# Side-chain edits in a minibinder against an Lrp/AsnC family transcriptional regulator

The target is an Lrp/AsnC family transcriptional regulator with the sequence: MADEITEFEAKLLKWLVKSDFHIQPWSTKDAAKAFKVSEDEVYDAVAALTKKAPEQIQIFYKDGNVHIAADK

The starting minibinder is: SLKKDIEKTKLILKLMVFMADINKKLKNSPSIKRLLKKKEVKVNSLNRKRFSMSLKTVMKKVRSLKKSLKKKVKKIKKKEGLSPNNQ

The predicted pose of the binder on its target:
Amino acid sequence: MADEITEFEAKLLKWLVKSDFHIQPWSTKDAAKAFKVSEDEVYDAVAALTKKAPEQIQIFYKDGNVHIAADK
Amino acid sequence: SLKKDIEKTKLILKLMVFMADINKKLKNSPSIKRLLKKKEVKVNSLNRKRFSMSLKTVMKKVRSLKKSLKKKVKKIKKKEGLSPNNQ
């Protein structure tokens, strides 16, 4: 089964690597605005990345906020 | 299957964001603040089972919080003489 990272998922991963959401609270709305996509599409992409690129992305909950850490 | 795992993860992420939004709306609620502060919960392929079990606990808290919010709104409406169907 070809579980390749989509073009949008790759763009989002690159954006996450440059971001500091491991420190700053994650905002699905801000990501949706940045990429001009729906919030649902952002949720799909993040969820897909955790399964397709599990070594490169980590989602965690800290001090009442969602955070995302990403590596190359 | 990968698609099913992705959908489960999507639901978990949506619930985490929902919990964070509730915390912001109820920032003067120390009990909710304590519950949210307590955990650093990580999601990746190796820890998905652990995250799912933690999420069950979080969902229980979310349901309790929704109940508390509904009671508060109902009390305010009663004082103002508004009917329940005006929500």
């Amino acid at each position: 089964m070809a579980d390749e990272i989509t073009e949008f998922e790759a763009k989002l991963l690159k954006w996450l690597v440059k971001s500091d959401f491991h420190i700053q609270p994650w905002s699905t709305k801000d990501a949706a605005k940045a990429f001009k996509v729906s919030e649902d599409e952002v949720y799909d992409a993040v969820a897909a990345l955790t399964k397709k690129a599990p070594e490169q992305i980590q989602i965690f909950y800290k001090d009442g906020n969602v955070h995302i850490a990403a590596d190359k | 299957s990968l698609k099913k795992d992705i959908e489960k993860t999507k639901l978990i992420l949506k619930l985490m964001v929902f919990m964070a939004d509730i915390n912001k709306k109820l920032k003067n609620s120390p009990s909710i603040k304590r519950l949210l502060k307590k955990k650093e919960v990580k999601v990746n392929s190796l820890n998905r089972k652990r995250f799912s079990m933690s999420l069950k606990t979080v969902m229980k808290k979310v349901r309790s919080l929704k109940k508390s919010l509904k009671k508060k709104v109902k009390k305010i409406k009663k004082k103002e003489g508004l009917s329940p169907n005006n929500q």

All structures here are generated by a model, and effects on binding are predicted by scoring those interfaces rather than measured.

## Helix 2 and the hydrophobic face of helix 1

The first round makes N44D in binder helix 2, and the modelled interaction is essentially unchanged. The asparagine only grazes target P54, I57 and Q58, so it may have little to lose by becoming an acid, although the variant cannot be placed reliably. The starting design remains the parent, the best design so far, on which each edit is made.

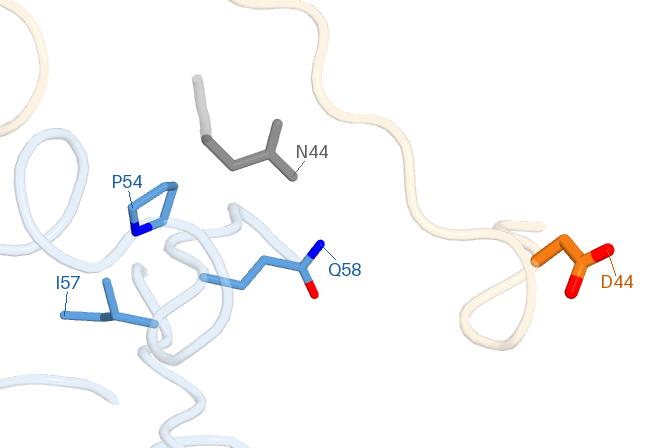
N44D is laid onto the parent's pose, with the old side chain gray, the new one orange and target P54, I57 and Q58 blue. Dashes in these pictures mark polar contacts in a single prediction; the discussion ignores those that don't recur across predictions.

K37I, also in helix 2, scores about level with the parent and is not kept. Neither lysine nor isoleucine holds a lasting contact with the target. The pose shifts, separating binder K42 from target Q58 and breaking the backbone hydrogen bond between binder V43 and target I59, at no apparent net cost.

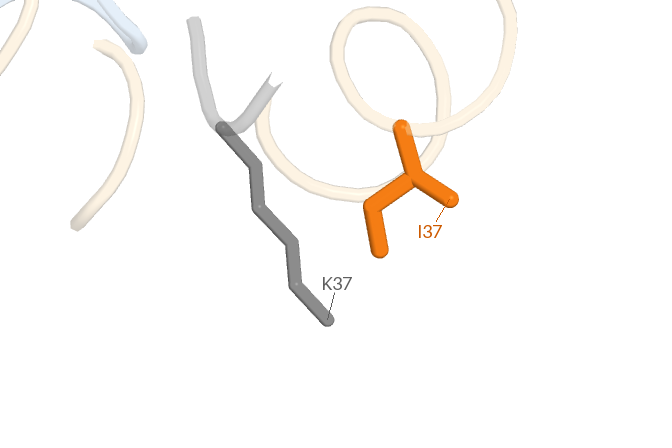
K37I is shown with the parent laid onto the new pose and no target residue close enough to draw.

With L13Q in helix 1, the modelled interaction gets weaker. The leucine rests against a hydrophobic patch formed by target Y43, V46 and I59. The variant's placement is uncertain, but a polar amide is plausibly a poor match for that surface.

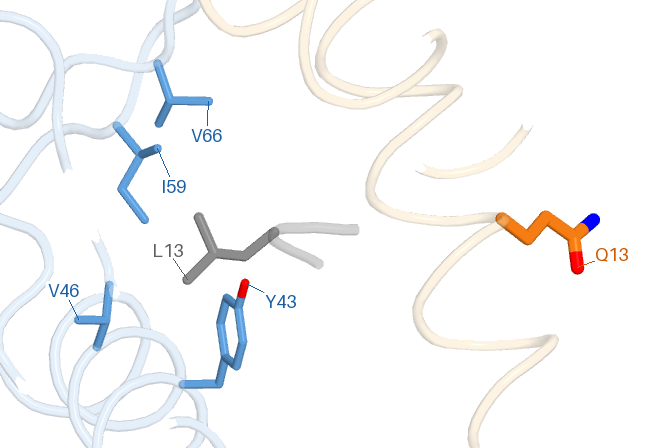
L13Q is laid onto the parent's pose beside target Y43, V46, I59 and V66.

L36K in helix 2 makes no appreciable difference to the score. The leucine lies against target G64, which offers little surface for packing. No dependable pose shows where the lysine goes, and the parent stays.

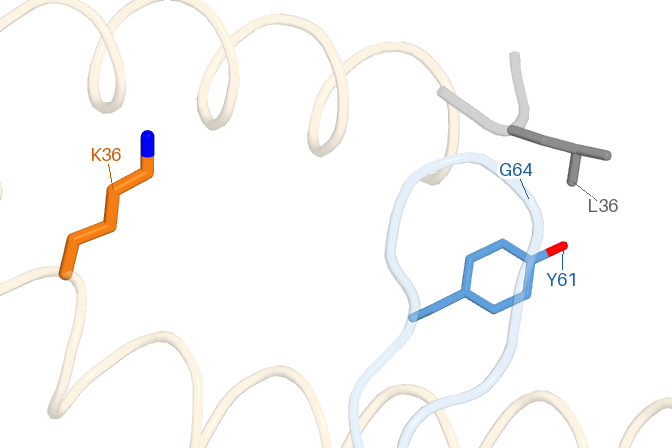
L36K is overlaid on the parent's pose near target Y61 and G64.

L36S likewise leaves the modelled interaction about as strong as before, and is set aside. The small serine has no stable partner, and the binder repositions. Binder N23 meets target G64, binder K27 hydrogen-bonds to the backbone of target D63, and binder R48 pairs with target D71. These gains may offset the lost contacts of binder K42 and V43 with target Q58 and I59.

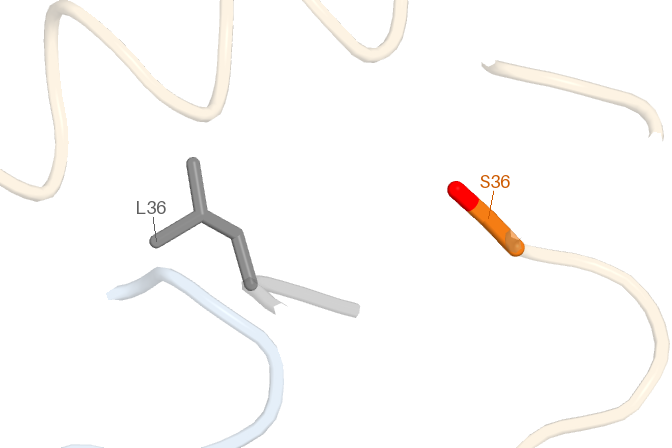
L36S appears with the parent laid onto the new pose, without nearby target residues.

In helix 1, L13V roughly ties with the parent and does not replace it. The shorter valine keeps target Y43 and V46 but no longer reaches I59. Compared with glutamine, this suggests that nonpolar character matters more here than leucine's full reach.

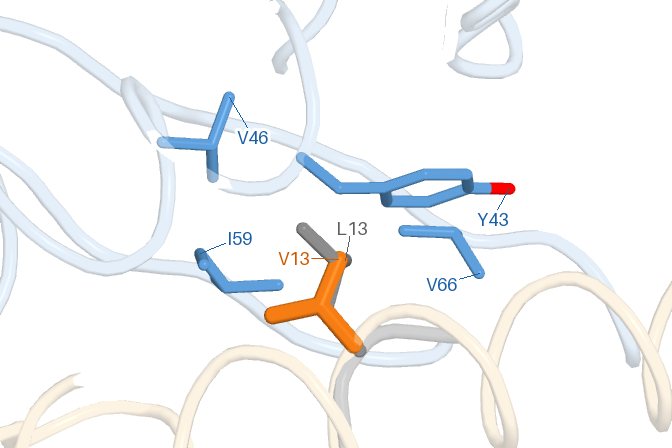
L13V is shown against target Y43, V46, I59 and V66.

The score scarcely moves with L36F in helix 2. Phenylalanine gives up leucine's contact with target G64 without finding another, and a shift in pose again parts binder K42 and V43 from target Q58 and I59. This parent, which is retained, seems indifferent to size and charge at position 36.

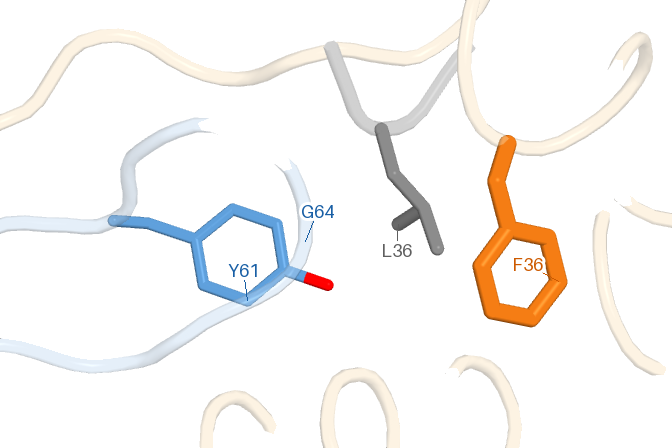
L36F is shown near target Y61 and G64.

## Charged positions and the target's Y61 region

K14R in helix 1 makes the modelled interaction much stronger. Like lysine, arginine forms a salt bridge with target D40 and lies against Y43; its flat guanidinium group may suit both the carboxylate and the ring better. Further along the helix, binder M19 now meets target Y61, and binder N23 touches target G64 and hydrogen-bonds to its backbone, while binder K42 leaves target Q58. The benefit may therefore extend beyond the edited site. This variant becomes the parent.

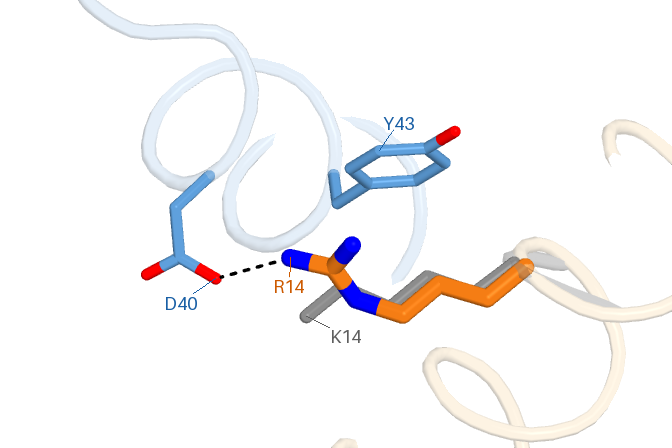
K14R is shown with target D40 and Y43.

E40D in helix 2 is far inferior to the new parent by the score. Glutamate reaches target K62, whereas aspartate, equally charged but one methylene shorter, has no persistent contact. Binder T9 also loses target T50, and binder N23 loses its hydrogen bond to target G64. Charge alone appears insufficient here.

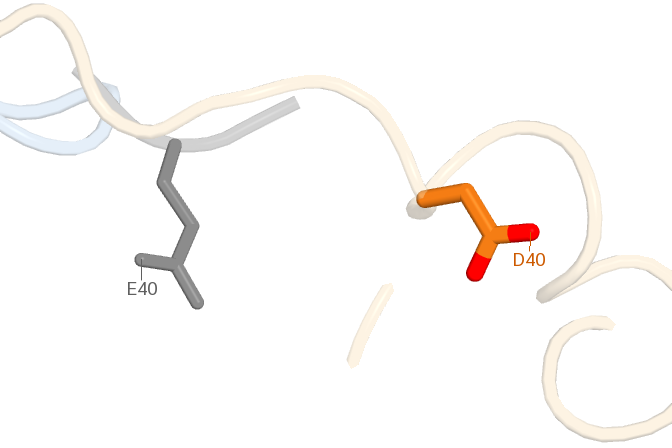
E40D is shown with the parent laid onto the new pose and no target residue within drawing range.

L36S, now made alongside R14, greatly weakens the modelled interaction. In this parent, the backbone of binder L36 hydrogen-bonds to target Y61. Serine has the same backbone groups, so leucine may help indirectly by positioning the segment, though the variant has no trustworthy pose to confirm it. An edit that is neutral in one parent can be costly in another.

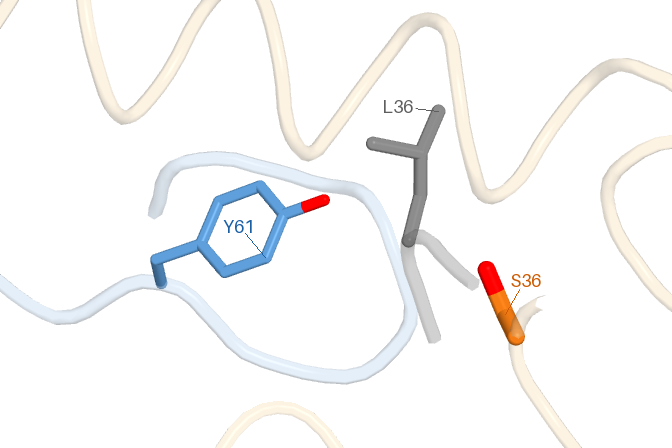
L36S is laid onto the parent's pose beside target Y61.

The next round makes E7H in helix 1, and the score is far inferior. Glutamate sits close to the similarly charged target D44, so replacing it might be expected to relieve repulsion. Yet histidine finds no steady partner, and binder N23 loses both its packing and its hydrogen bond with target G64. The local contacts do not explain the loss.

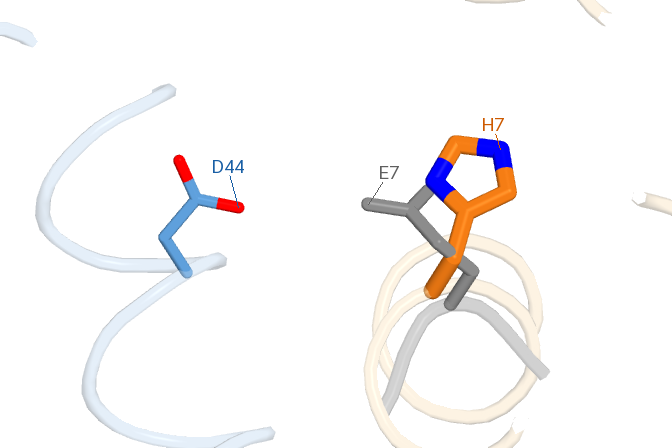
E7H is shown next to target D44.

With E40A in helix 2, the modelled interaction becomes much weaker. Alanine lacks both the charge and the length of the glutamate that meets target K62, and the variant's pose is unresolved. Together with E40D, this points to a need for reach.

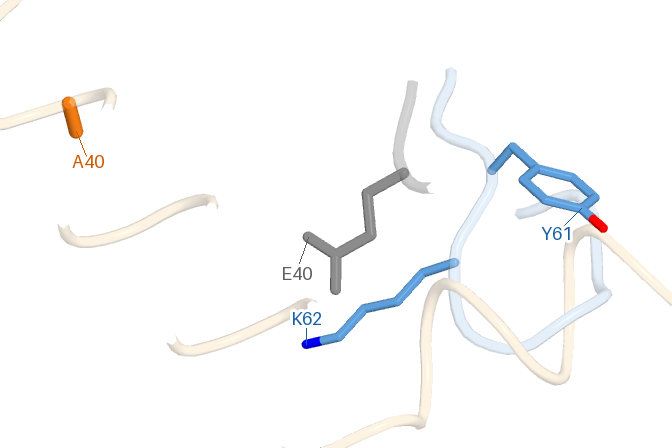
E40A is overlaid on the parent's pose near target Y61 and K62.

Repeating L36F on the R14 parent gives an inferior score. The backbone hydrogen bond to target Y61 disappears, and the ring makes no lasting contact. Binder F51 gains packing against target I59, apparently too little to compensate. As with serine, the segment may sit less well without leucine.

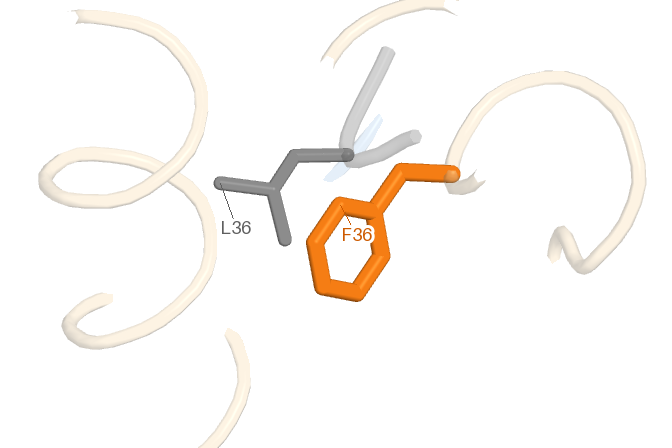
L36F appears with the parent laid onto the new pose and no target residue near enough to show.

## Nonpolar positions along helix 1

M16L is far superior to the parent by the score. Both side chains lie against target Y61, but branched leucine is less flexible and may settle there at a lower entropic cost. Binder D5 also gains a salt bridge with target K51, and binder N47 a hydrogen bond to the backbone of target I59. The new parent carries both K14R and M16L.

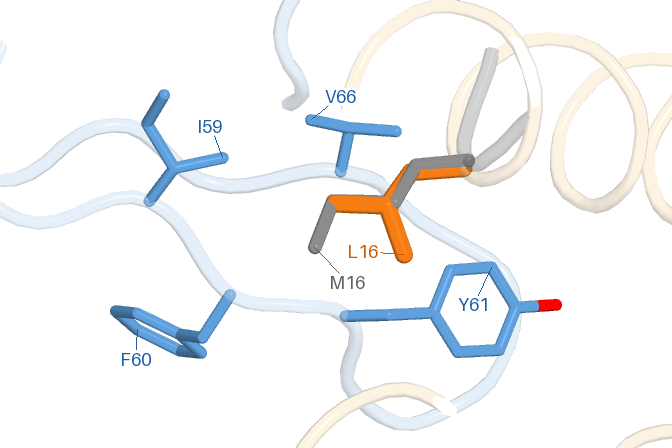
M16L is shown with target I59, F60, Y61 and V66.

L13F leaves the modelled interaction much weaker. The ring keeps leucine's partners, target Y43, V46 and I59, and adds W26, V66 and I68. Despite further gains elsewhere, binder E40 leaves target Y61, and binder N44 and N47 lose their hydrogen bonds to the backbone of target Y61 and I59. The extra bulk may displace helix 2 along that strand, outweighing the broader packing.

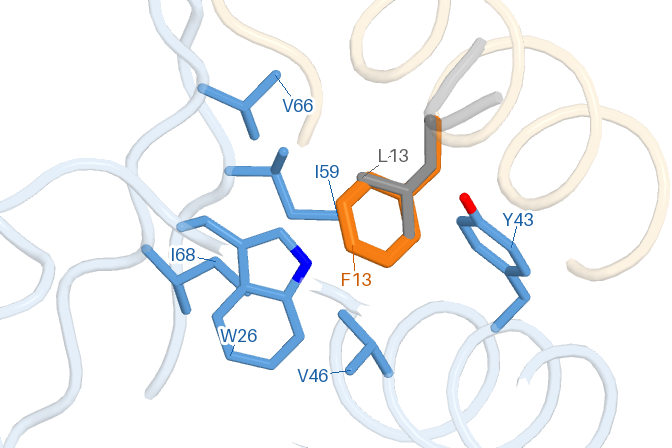
L13F is shown among target W26, Y43, V46, I59, V66 and I68.

By the score, V17D is inferior. Aspartate preserves valine's packing against target Y43 and adds hydrogen bonds to target T28 and Y43, but these may not repay the cost of stripping water from a charge. Other contacts rearrange too: binder K37 gains target D63, for example, while binder D5 loses its salt bridge with target K51.

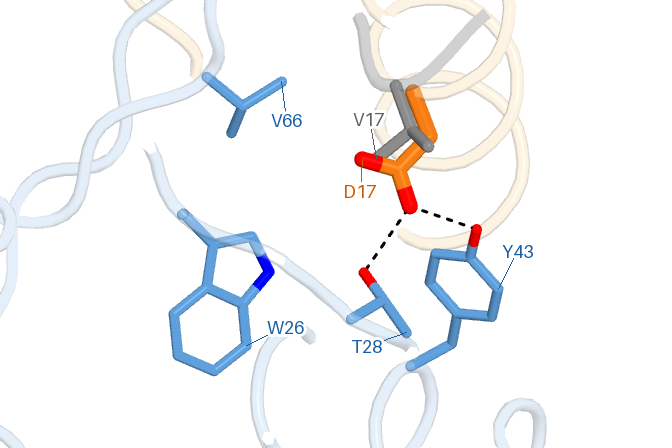
V17D is shown with target W26, T28, Y43 and V66.

The modelled interaction weakens sharply with L15F. Leucine has no consistent target contact here, and the variant cannot be positioned with confidence, so contacts offer no explanation. One possibility is that the larger ring disturbs the binder's own fold.

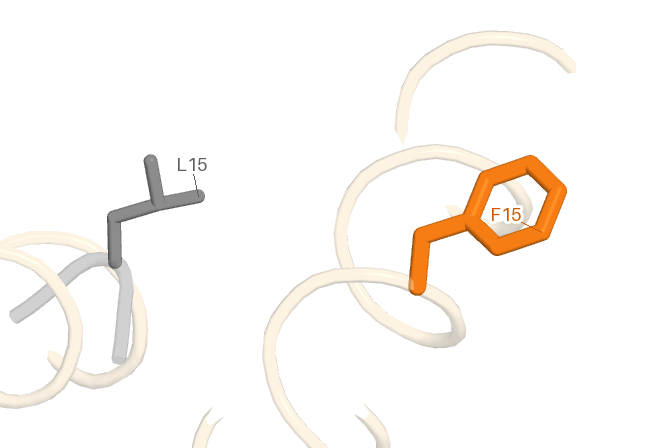
L15F is laid onto the parent's pose, with no target residue close enough to draw.

L2M, near the binder's N terminus, scores below the parent. Leucine lies against target K51, whereas methionine meets target D3 instead. As with L13F, binder A20, L36 and K37 gain contacts while binder N44 and N47 lose their hydrogen bonds to the target strand, which suggests that this exchange is unfavorable.

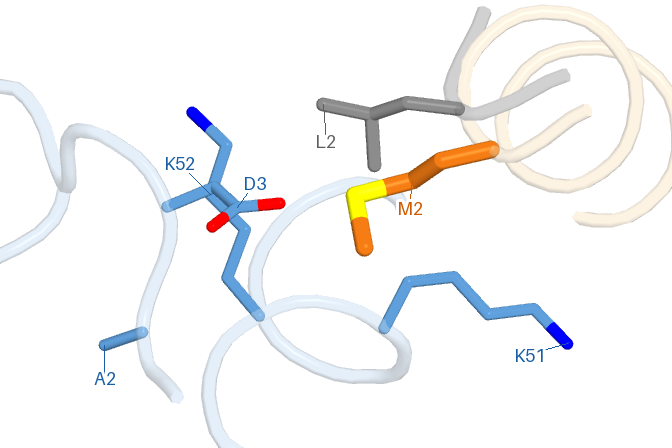
L2M is shown near target A2, D3, K51 and K52.

A20L produces a much weaker modelled interaction. Alanine just brushes target Y61, G64, N65 and V66. Such light contact may signal a tight space that cannot hold leucine, although without a reliable pose the crowding remains an inference.

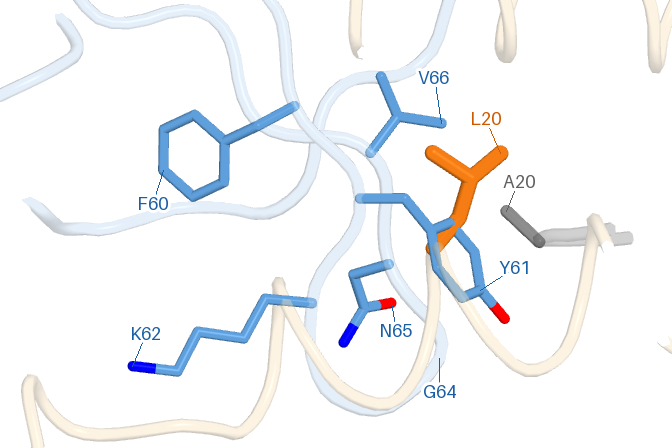
A20L is laid onto the parent's pose beside target F60, Y61, K62, G64, N65 and V66.

## The interface as a whole

The best design carries K14R and M16L. It is far superior to the start by the score, and its interface is predicted with confidence.

Its sequence is: SLKKDIEKTKLILRLLVFMADINKKLKNSPSIKRLLKKKEVKVNSLNRKRFSMSLKTVMKKVRSLKKSLKKKVKKIKKKEGLSPNNQ

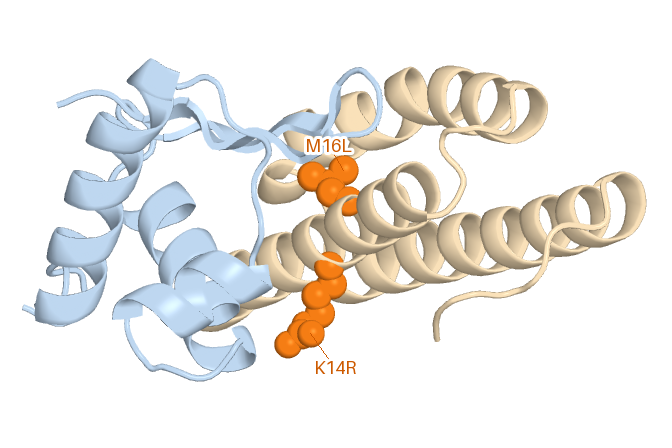
The final complex shows the target in pale blue and the binder in pale orange, with the K14R and M16L side chains as orange spheres.

The predictions favor a helix that combines moderately sized nonpolar side chains with complementary charges. Binder L13 covers target Y43, V46 and I59, with valine tolerated in the starting design, and binder V17 adds packing against target Y43. Binder L16, preferred over methionine, joins M19 against target Y61. Binder K10 pairs with target D40 and D44, and arginine is preferred over lysine at binder position 14, beside target D40 and Y43. Near the N terminus, binder L2 and D5 engage target K51, while binder I6 and T9 rest on target A47.

Along the target's strand and adjoining loop, the models favor polar side chains that reach the backbone: binder N23, E40, N44 and N47 hydrogen-bond to target G64, D63, Y61 and I59, respectively.

On the binder, the predictions argue against glutamine or phenylalanine at position 13, an acid at 17, added bulk at 15 or 20, a shorter side chain at 40, methionine at 2 and histidine at 7. Once R14 is present, they also favor keeping L36. Overall, they reward particular conservative edits that preserve existing contacts, while extra contacts at the edited site are no guarantee of stronger predicted binding.